# A nanobody against region 4 of Rhodococcus sigma-70

The starting design is a 112-residue nanobody set against the helices and an adjoining loop of its target, region 4 of the Rhodococcus transcription initiation factor sigma-70. Every structure and binding outcome here comes from computation rather than experiment.

Target sequence: MSFNDHDDAADLGRARVVVDEAGAAGLARRPWQHPGQPASDGDLVRFTAWTARDARTTDPAVVGAGLRLLASARAELDQSEAGLLFAARGAGMTWTQIADALGLSSAQAAQQRLNRVLTRVTGPDTES

Starting nanobody: EVQLVESGGGLVQAGGSLRLSCVASGIIIKNKAMAWYRQPPGNERDWVATIYGSLTAYADSVKGRFTVSRDNAKNTLYLQMNSLEPEDTATYYCWDIKRDIWGQGTLVTVSS

Co-folded model of the target and the binder:
Amino acid sequence: MSFNDHDDAADLGRARVVVDEAGAAGLARRPWQHPGQPASDGDLVRFTAWTARDARTTDPAVVGAGLRLLASARAELDQSEAGLLFAARGAGMTWTQIADALGLSSAQAAQQRLNRVLTRVTGPDTES
Amino acid sequence: EVQLVESGGGLVQAGGSLRLSCVASGIIIKNKAMAWYRQPPGNERDWVATIYGSLTAYADSVKGRFTVSRDNAKNTLYLQMNSLEPEDTATYYCWDIKRDIWGQGTLVTVSS
């Protein structure tokens, strides 16, 4: 598995097409999707897992495409987590309150979580 | 060959102000996740502030007194430190979070 600029973008693109053709193209647009923006990889993974509930009818190509998208879907959650942590501080939450919300043992752990999440985001742009 | 170089440290009386600079070379820091940490004498490094795009976050001990900012034209990260207290005495480091690159540090001493 590679996070570098090999063929990872092309592999993800192929996986998205497979999942779209399996039915994800029909998913309702989310309020946070820009016009013309495709479904998020998180939605595609969830759709794929939902269609794979019965292993006897599961298409290996679709499941494989879903697996390929997991890292990207996790990165989407990391982006959301970073945004929520900044928003929580802007809304006046203490680090102790943030730690409690995240299930962490200390304010220091919550502070470290912010910077750790920022090491894992895949894109440079988290702001308009 | 990314390099971060801090400057602006020195001796200041309690209640005073300093502005630290962190000049980046070999990369463009616009929109990048950057942080300030500090290491008090004989203690571990403590997080001070993080900037990511236009978003900023601060340790509770410095919120309201310290401001992190970035000058894209100079490719420089700043830490404006106001209302300094003796507890702020530390070596201050800037950190490129994604690349895991640290500067050499600049010493700030706040005397009573």
């Amino acid at each position: 598995m590679s996070f570098n600029d090999h063929d990872d973008a092309a592999d993800l693109g192929r996986a998205r097409v497979v999942v779209d053709e399996a039915g994800a193209a029909g998913l309702a647009r989310r309020p946070w999707q820009h016009p013309g923006q495709p479904a998020s990889d998180g939605d595609l993974v969830r759709f794929t897992a939902w269609t794979a509930r019965d292993a006897r009818t599961t298409d290996p190509a679709v499941v494989g495409a879903g697996l390929r998208l997991l890292a990207s879907a996790r990165a989407e959650l990391d982006q959301s987590e970073a945004g929520l942590l900044f928003a929580a501080r802007g809304a006046g939450m203490t680090w102790t309150q943030i730690a409690d919300a995240l299930g962490l043992s200390s304010a220091q752990a919550a502070q470290q979580r912010l910077n750790r999440v920022l090491t894992r985001v895949t894109g440079p742009d988290t702001e308009s | 060959e990314v390099q971060l170089v801090e400057s602006g440290g020195g001796l200041v009386q309690a209640g005073g102000s300093l502005r630290l600079s962190c000049v980046a070379s070999g990369i463009i820091i616009k929109n990048k996740a950057m942080a300030w940490y500090r290491q008090p004498p004989g203690n571990e490094r403590d997080w001070v502030a993080t900037i990511y795009g236009s978003l900023t976050a601060y340790a509770d001990s410095v919120k309201g007194r310290f401001t992190v900012s970035r000058d894209n034209a100079k490719n420089t990260l700043y830490l404006q430190m106001n209302s300094l207290e003796p507890e702020d005495t530390a070596t201050y480091y800037c950190w490129d979070i994604k690349r895991d690159i640290w500067g050499q540090g600049t010493l700030v001493t706040v005397s009573s």

Numbering runs sequentially along each chain, without an antibody scheme. In the binder's CDR2, Y52, L55 and A57 gather around target F86, while T50 hydrogen-bonds to target N115. A33 in CDR1 and I97 in CDR3 rest on target L118. From the framework, Y37 hydrogen-bonds to target N115, W47 lies against target W95 and Q111, and D60 forms a salt bridge with target R89. The binder has its own W95, which touches target N115.

Each candidate is built on the best design so far, called the parent sequence.

## Candidate 1: A33F and T50Y

With A33F and T50Y, predicted affinity falls sharply. In the parent sequence, A33 touches target L118 and T50 hydrogen-bonds to target N115, but the variant cannot be placed reliably. Two aromatic rings may crowd a space that held small side chains, though neither is tested alone. Both mutations are dropped.

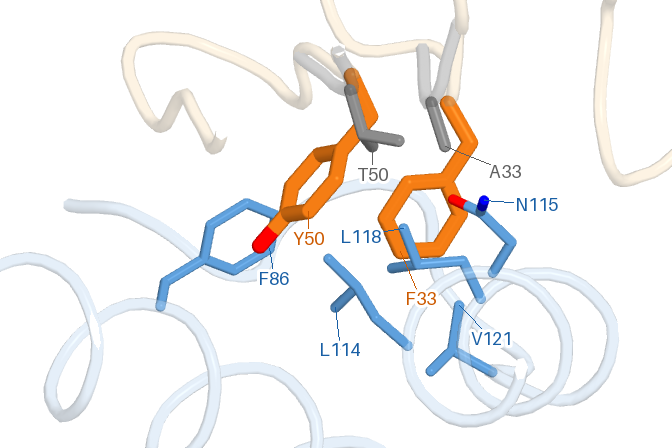
T50Y and A33F overlaid on the parent's pose near target F86, N115 and L118, with old side chains gray, new ones orange and target residues blue. These views use one predicted model apiece and draw its polar contacts as dashes; a bond that most other predictions lack is treated as absent in the text.

## Candidate 2: I28T, L55R and I97A

If I28T, L55R and I97A are introduced, the target is predicted to find the binder an essentially unchanged partner. Binder position 28 makes no lasting contact either way, and R55 lies against target F86 as leucine does. A97 keeps target L118 and T119 but loses N115.

Elsewhere, binder W95 gains target T119, while hydrogen bonds from Y37 to target N115 and from K98 to the target V121 backbone disappear. The parent sequence stays.

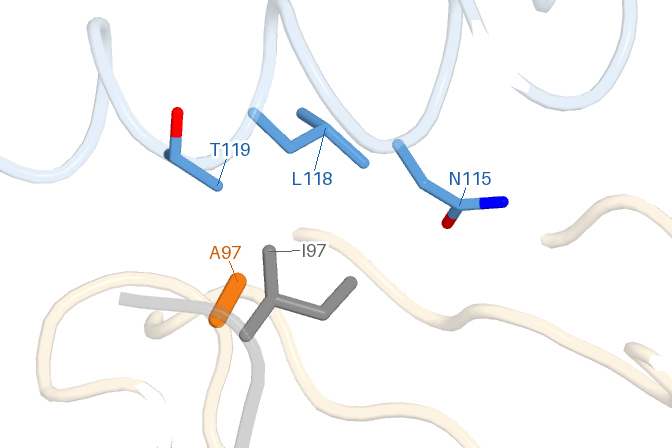
I97A beside target N115, L118 and T119.

## Candidate 3: T50I, Y52L and Y58R

One would expect the T50I, Y52L and Y58R variant to bind far more weakly than the parent sequence. It removes the hydroxyls through which T50 and Y52 can bond to target N115 and Q79. It also puts a positive charge at position 58, whose backbone bonds to target R89 and W95 in the parent. Repulsion from R89 is plausible, but no dependable complex emerges to show the cause. None is kept.

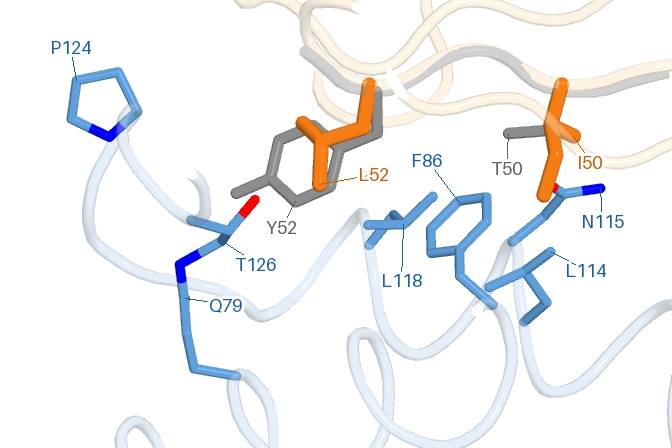
Y52L and T50I overlaid on the parent's pose near target Q79, F86, N115 and L118.

## Candidate 4: T50D and I97V

With T50D and I97V, computed affinity is much worse. Both positions meet target N115 in the parent sequence, and I97 also covers target L118 and T119. Aspartate adds a charge and valine trims the hydrophobic surface, but the variant has no trustworthy placement and their effects cannot be separated. The pair is set aside.

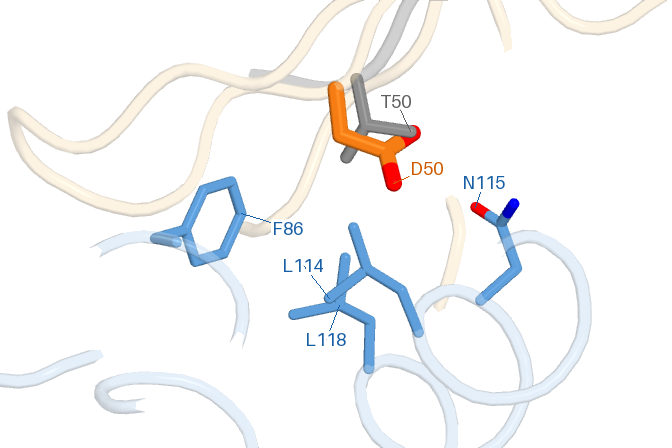
T50D among target F86, L114, N115 and L118.

## Candidate 5: Y58D

If Y58D is engineered into the binder, the target is expected to find it a tighter partner. The backbone hydrogen bonds to target R89 and W95 persist, and the new carboxylate adds a salt bridge with R89. This single mutation isolates the benefit, which probably comes from charge complementarity in a region where binder K63 also sits close to that arginine. Y58D enters the parent sequence.

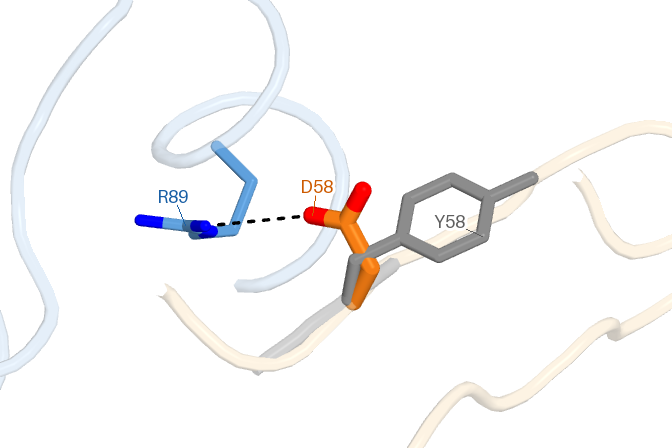
Y58D beside target R89.

## Candidate 6: K30L, A57V and K98Q

The K30L, A57V and K98Q variant is expected to bind more weakly than the parent sequence. L30 loses the lysine's faint contact with target S128. V57 keeps target F86 and extends to target R89 and W95. Q98 rests against target T122 and hydrogen-bonds to it, where lysine only grazes that stretch. These mostly added contacts do not explain the decline, and the mutations are dropped.

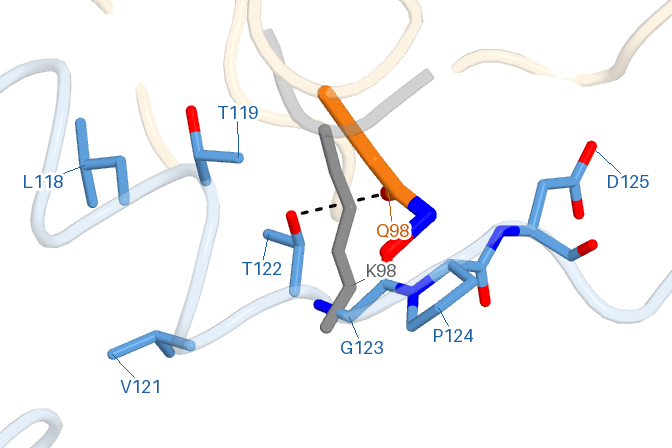
K98Q near target T119, V121, T122 and G123.

## Candidate 7: I97A

With I97A alone, predicted affinity worsens. Isoleucine spans target N115, L118 and T119, whereas alanine only brushes T119. In this parent sequence, a methyl group seems too short to replace the larger side chain's packing along the helix. I97 stays.

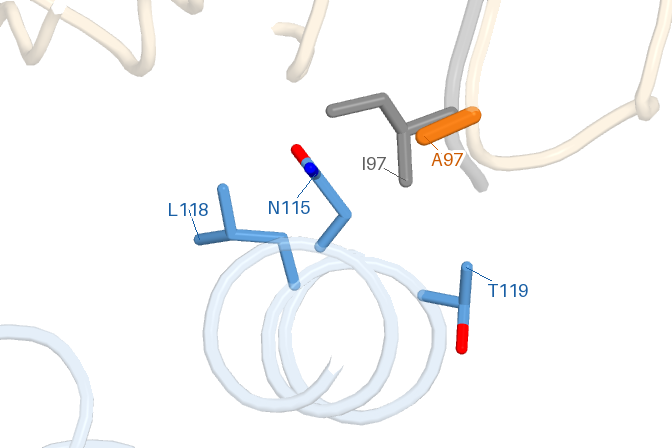
I97A facing target N115, L118 and T119.

## Candidate 8: Y52V

If Y52V is introduced, the target is predicted to find a looser partner. Valine retains target F86 and L118 but loses V121 and the hydrogen bond to Q79. Binder I97 also loses target N115, although D60 gains a hydrogen bond to the target W95 backbone. A short, branched side chain probably cannot bridge the surfaces that the ring reaches, and Y52 remains.

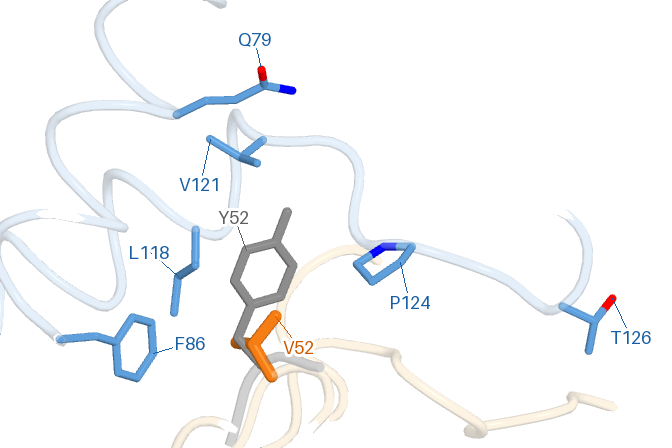
Y52V among target Q79, F86, L118 and V121.

## Candidate 9: I97L

One would expect the I97L variant to bind about as tightly as the parent sequence. Leucine keeps target N115 and L118 while giving up T119. Similar volume and hydrophobicity appear to be enough here, despite the different branching. The parent is unchanged.

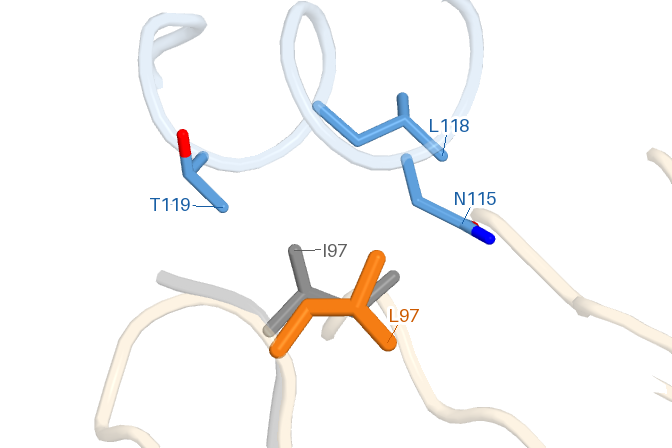
I97L against target N115, L118 and T119.

## Candidate 10: D58G and A59Y

With D58G and A59Y, modelled affinity declines. Glycine preserves the backbone bonds to target R89 and W95 but cannot form the salt bridge. Y59 settles against target Q111, which alanine hardly reaches, and binder Y52 gains target G123 and P124. Losing the charge pair is a likely cost, given candidate 5, although the new tyrosine may contribute. Neither mutation is kept.

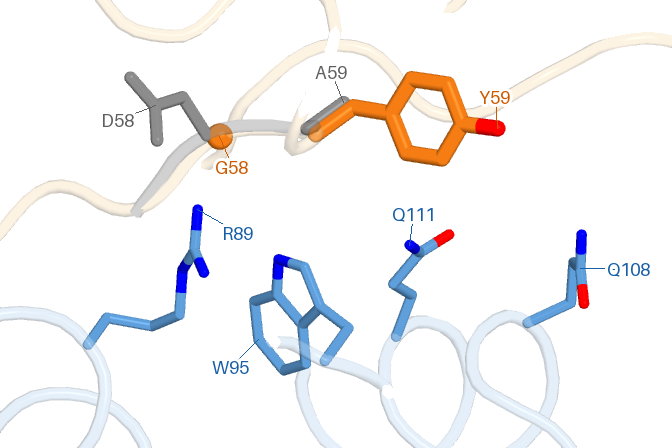
D58G and A59Y near target R89, W95, Q108 and Q111.

## Candidate 11: D58T, I97M and K98Y

If D58T, I97M and K98Y are combined, the binder is predicted to become a far looser partner. Threonine removes the charge that pairs with target R89, methionine replaces a branched contact with target N115, L118 and T119, and tyrosine adds bulk where K98 skims the surface. No convincing bound arrangement results, so the cause remains open. The parent sequence stays.

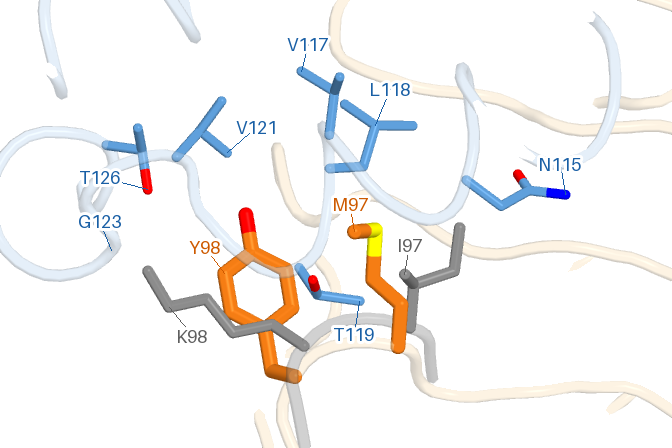
K98Y and I97M overlaid on the parent's pose near target N115, L118, T119 and V121.

## Candidate 12: Y52S and T56G

The Y52S and T56G variant is expected to bind more weakly than the parent sequence. Like valine, S52 keeps target F86 and L118 but loses Q79 and V121. Position 56 stays at the fringe of target F86, and binder T50 gains target L114. The result again suggests that position 52 needs reach, though glycine could also loosen CDR2. Both are dropped.

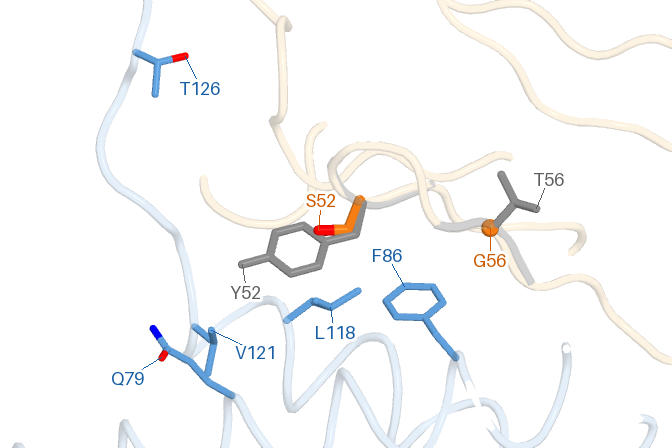
Y52S and T56G near target Q79, F86, L118 and V121.

## Candidate 13: N31H, L55R and T56V

With N31H, L55R and T56V, predicted affinity is roughly maintained. H31 loses a marginal contact with target S128, R55 still lies on target F86, and V56 grazes that ring as threonine does. Binder T50 gains target L114, A57 gains target W95, and D60 bonds to that tryptophan's backbone. The mutated positions seem tolerant, but the parent sequence is retained.

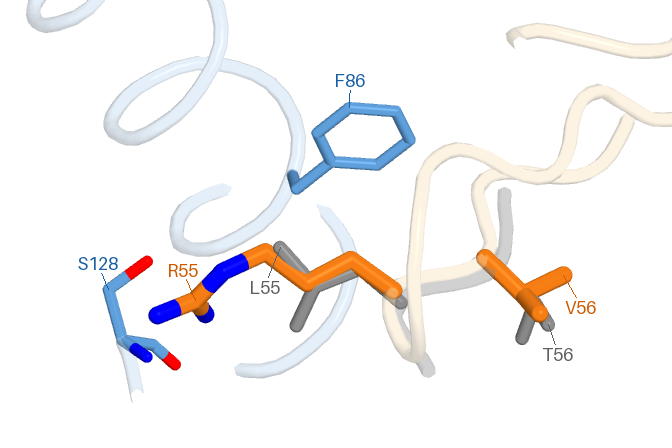
L55R and T56V with target F86 and S128.

## Candidate 14: L55I, T56S and I97Y

One would expect the L55I, T56S and I97Y variant to bind much more weakly than the parent sequence. Positions 55 and 56 meet target F86 as before. Y97 keeps the isoleucine's contacts and adds a hydrogen bond to target N115, but binder T50 and W95 both lose that asparagine.

The large ring may disturb its neighbors around N115, a cost apparently not offset as binder W47 gains target L114 and A57 gains target R89. The tyrosine is not tested alone, and none of the mutations is kept.

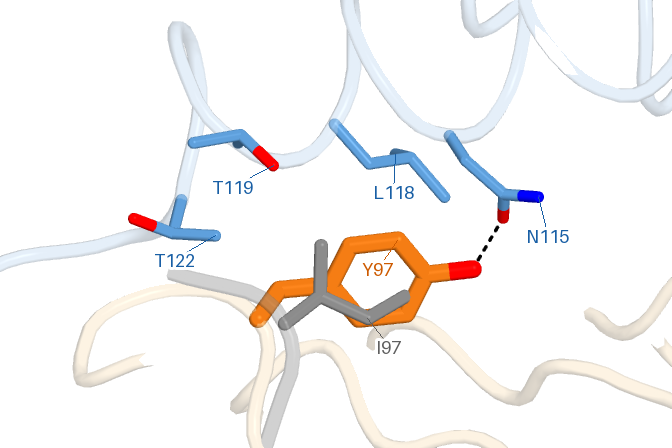
I97Y beside target N115, L118, T119 and T122.

## Candidate 15: T50D and Y52W

If T50D and Y52W are engineered in, the target is predicted to find a tighter partner. D50 trades the hydrogen bond to target N115 for contact with F86, L114 and L118. W52 loses the bond to target Q79, keeps F86, L118 and V121, and spreads onto A82, T122, G123 and P124, hydrogen-bonding to the T122 backbone. Binder A57 gains target R89, while I97 lets go of target N115 and T119.

The broad indole plausibly ties the target's helices to its loop, whereas aspartate is an unusual match for hydrophobic neighbors. Neither mutation is isolated, and the contrast with candidate 4 suggests that T50D must be judged in context. Both enter the parent sequence.

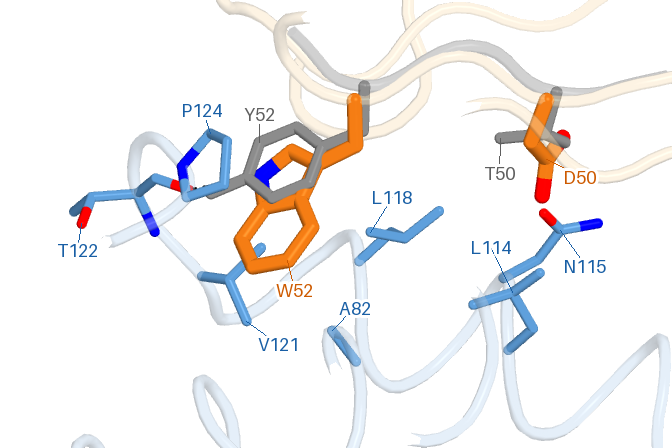
Y52W and T50D among target A82, L114, L118, V121, T122 and P124.

## Candidate 16: A57V, A59D and I97A

With A57V, A59D and I97A, computed affinity improves. V57 adds target W95 to its contacts with F86 and R89. D59 hydrogen-bonds to target Q111, where alanine only skims target R89 and W95. A97 retains target L118, the isoleucine's sole remaining partner, which may explain why shortening it is acceptable here.

Binder W52 gains target G83 and stops packing against T122, and binder W95 gains target T119. Binder Y37 loses its bond to target N115, and K98 leaves target T119. The credit belongs to the group, and all three mutations are carried forward.

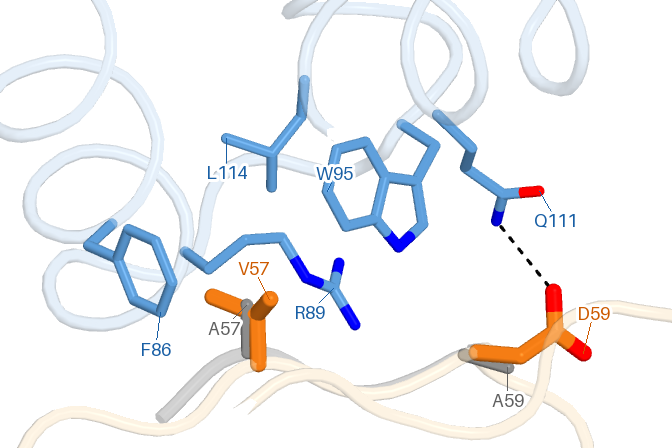
A57V and A59D near target F86, R89, W95 and Q111.

## The resulting design

The best design is candidate 16, carrying T50D, Y52W, A57V, Y58D, A59D and I97A. Its interface is modelled with confidence, and it is predicted to bind far better than the start.

Final sequence: EVQLVESGGGLVQAGGSLRLSCVASGIIIKNKAMAWYRQPPGNERDWVADIWGSLTVDDDSVKGRFTVSRDNAKNTLYLQMNSLEPEDTATYYCWDAKRDIWGQGTLVTVSS

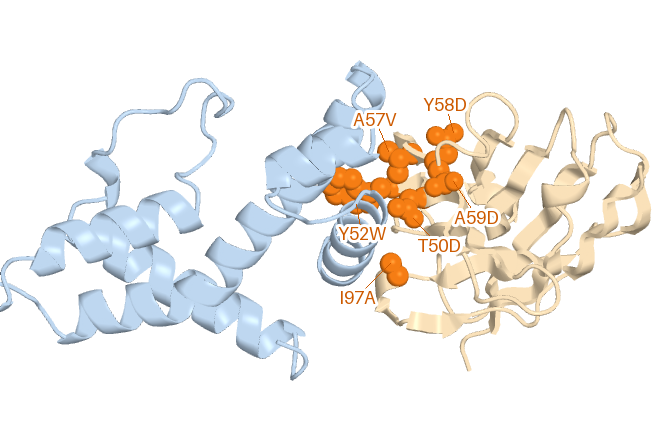
The whole final complex, with the target pale blue, the binder pale orange and side chains that differ from the start as orange spheres.

## What this target wants from a binder

The predictions favor an interface carried by CDR2. A large aromatic at binder position 52 covers target F86 and L118 and reaches the V121 to P124 loop, with tryptophan alongside D50 faring best. An acid at binder position 58 joins framework D60 in pairing with target R89, the only gain traced to a single mutation. The favored combination also has a compact hydrophobe at 57 against target F86 and W95, and a hydrogen-bond acceptor at 59 for target Q111, with binder W47 supporting that patch.

Binder position 55 appears to accept leucine or arginine. Position 97 suits isoleucine or leucine while it spans the helix, and alanine only in some combinations. The predictions argue against shrinking position 52 or removing the acid at 58. More tentatively, since the mutations come in groups, they disfavor paired aromatics at 33 and 50, or tyrosine at 97.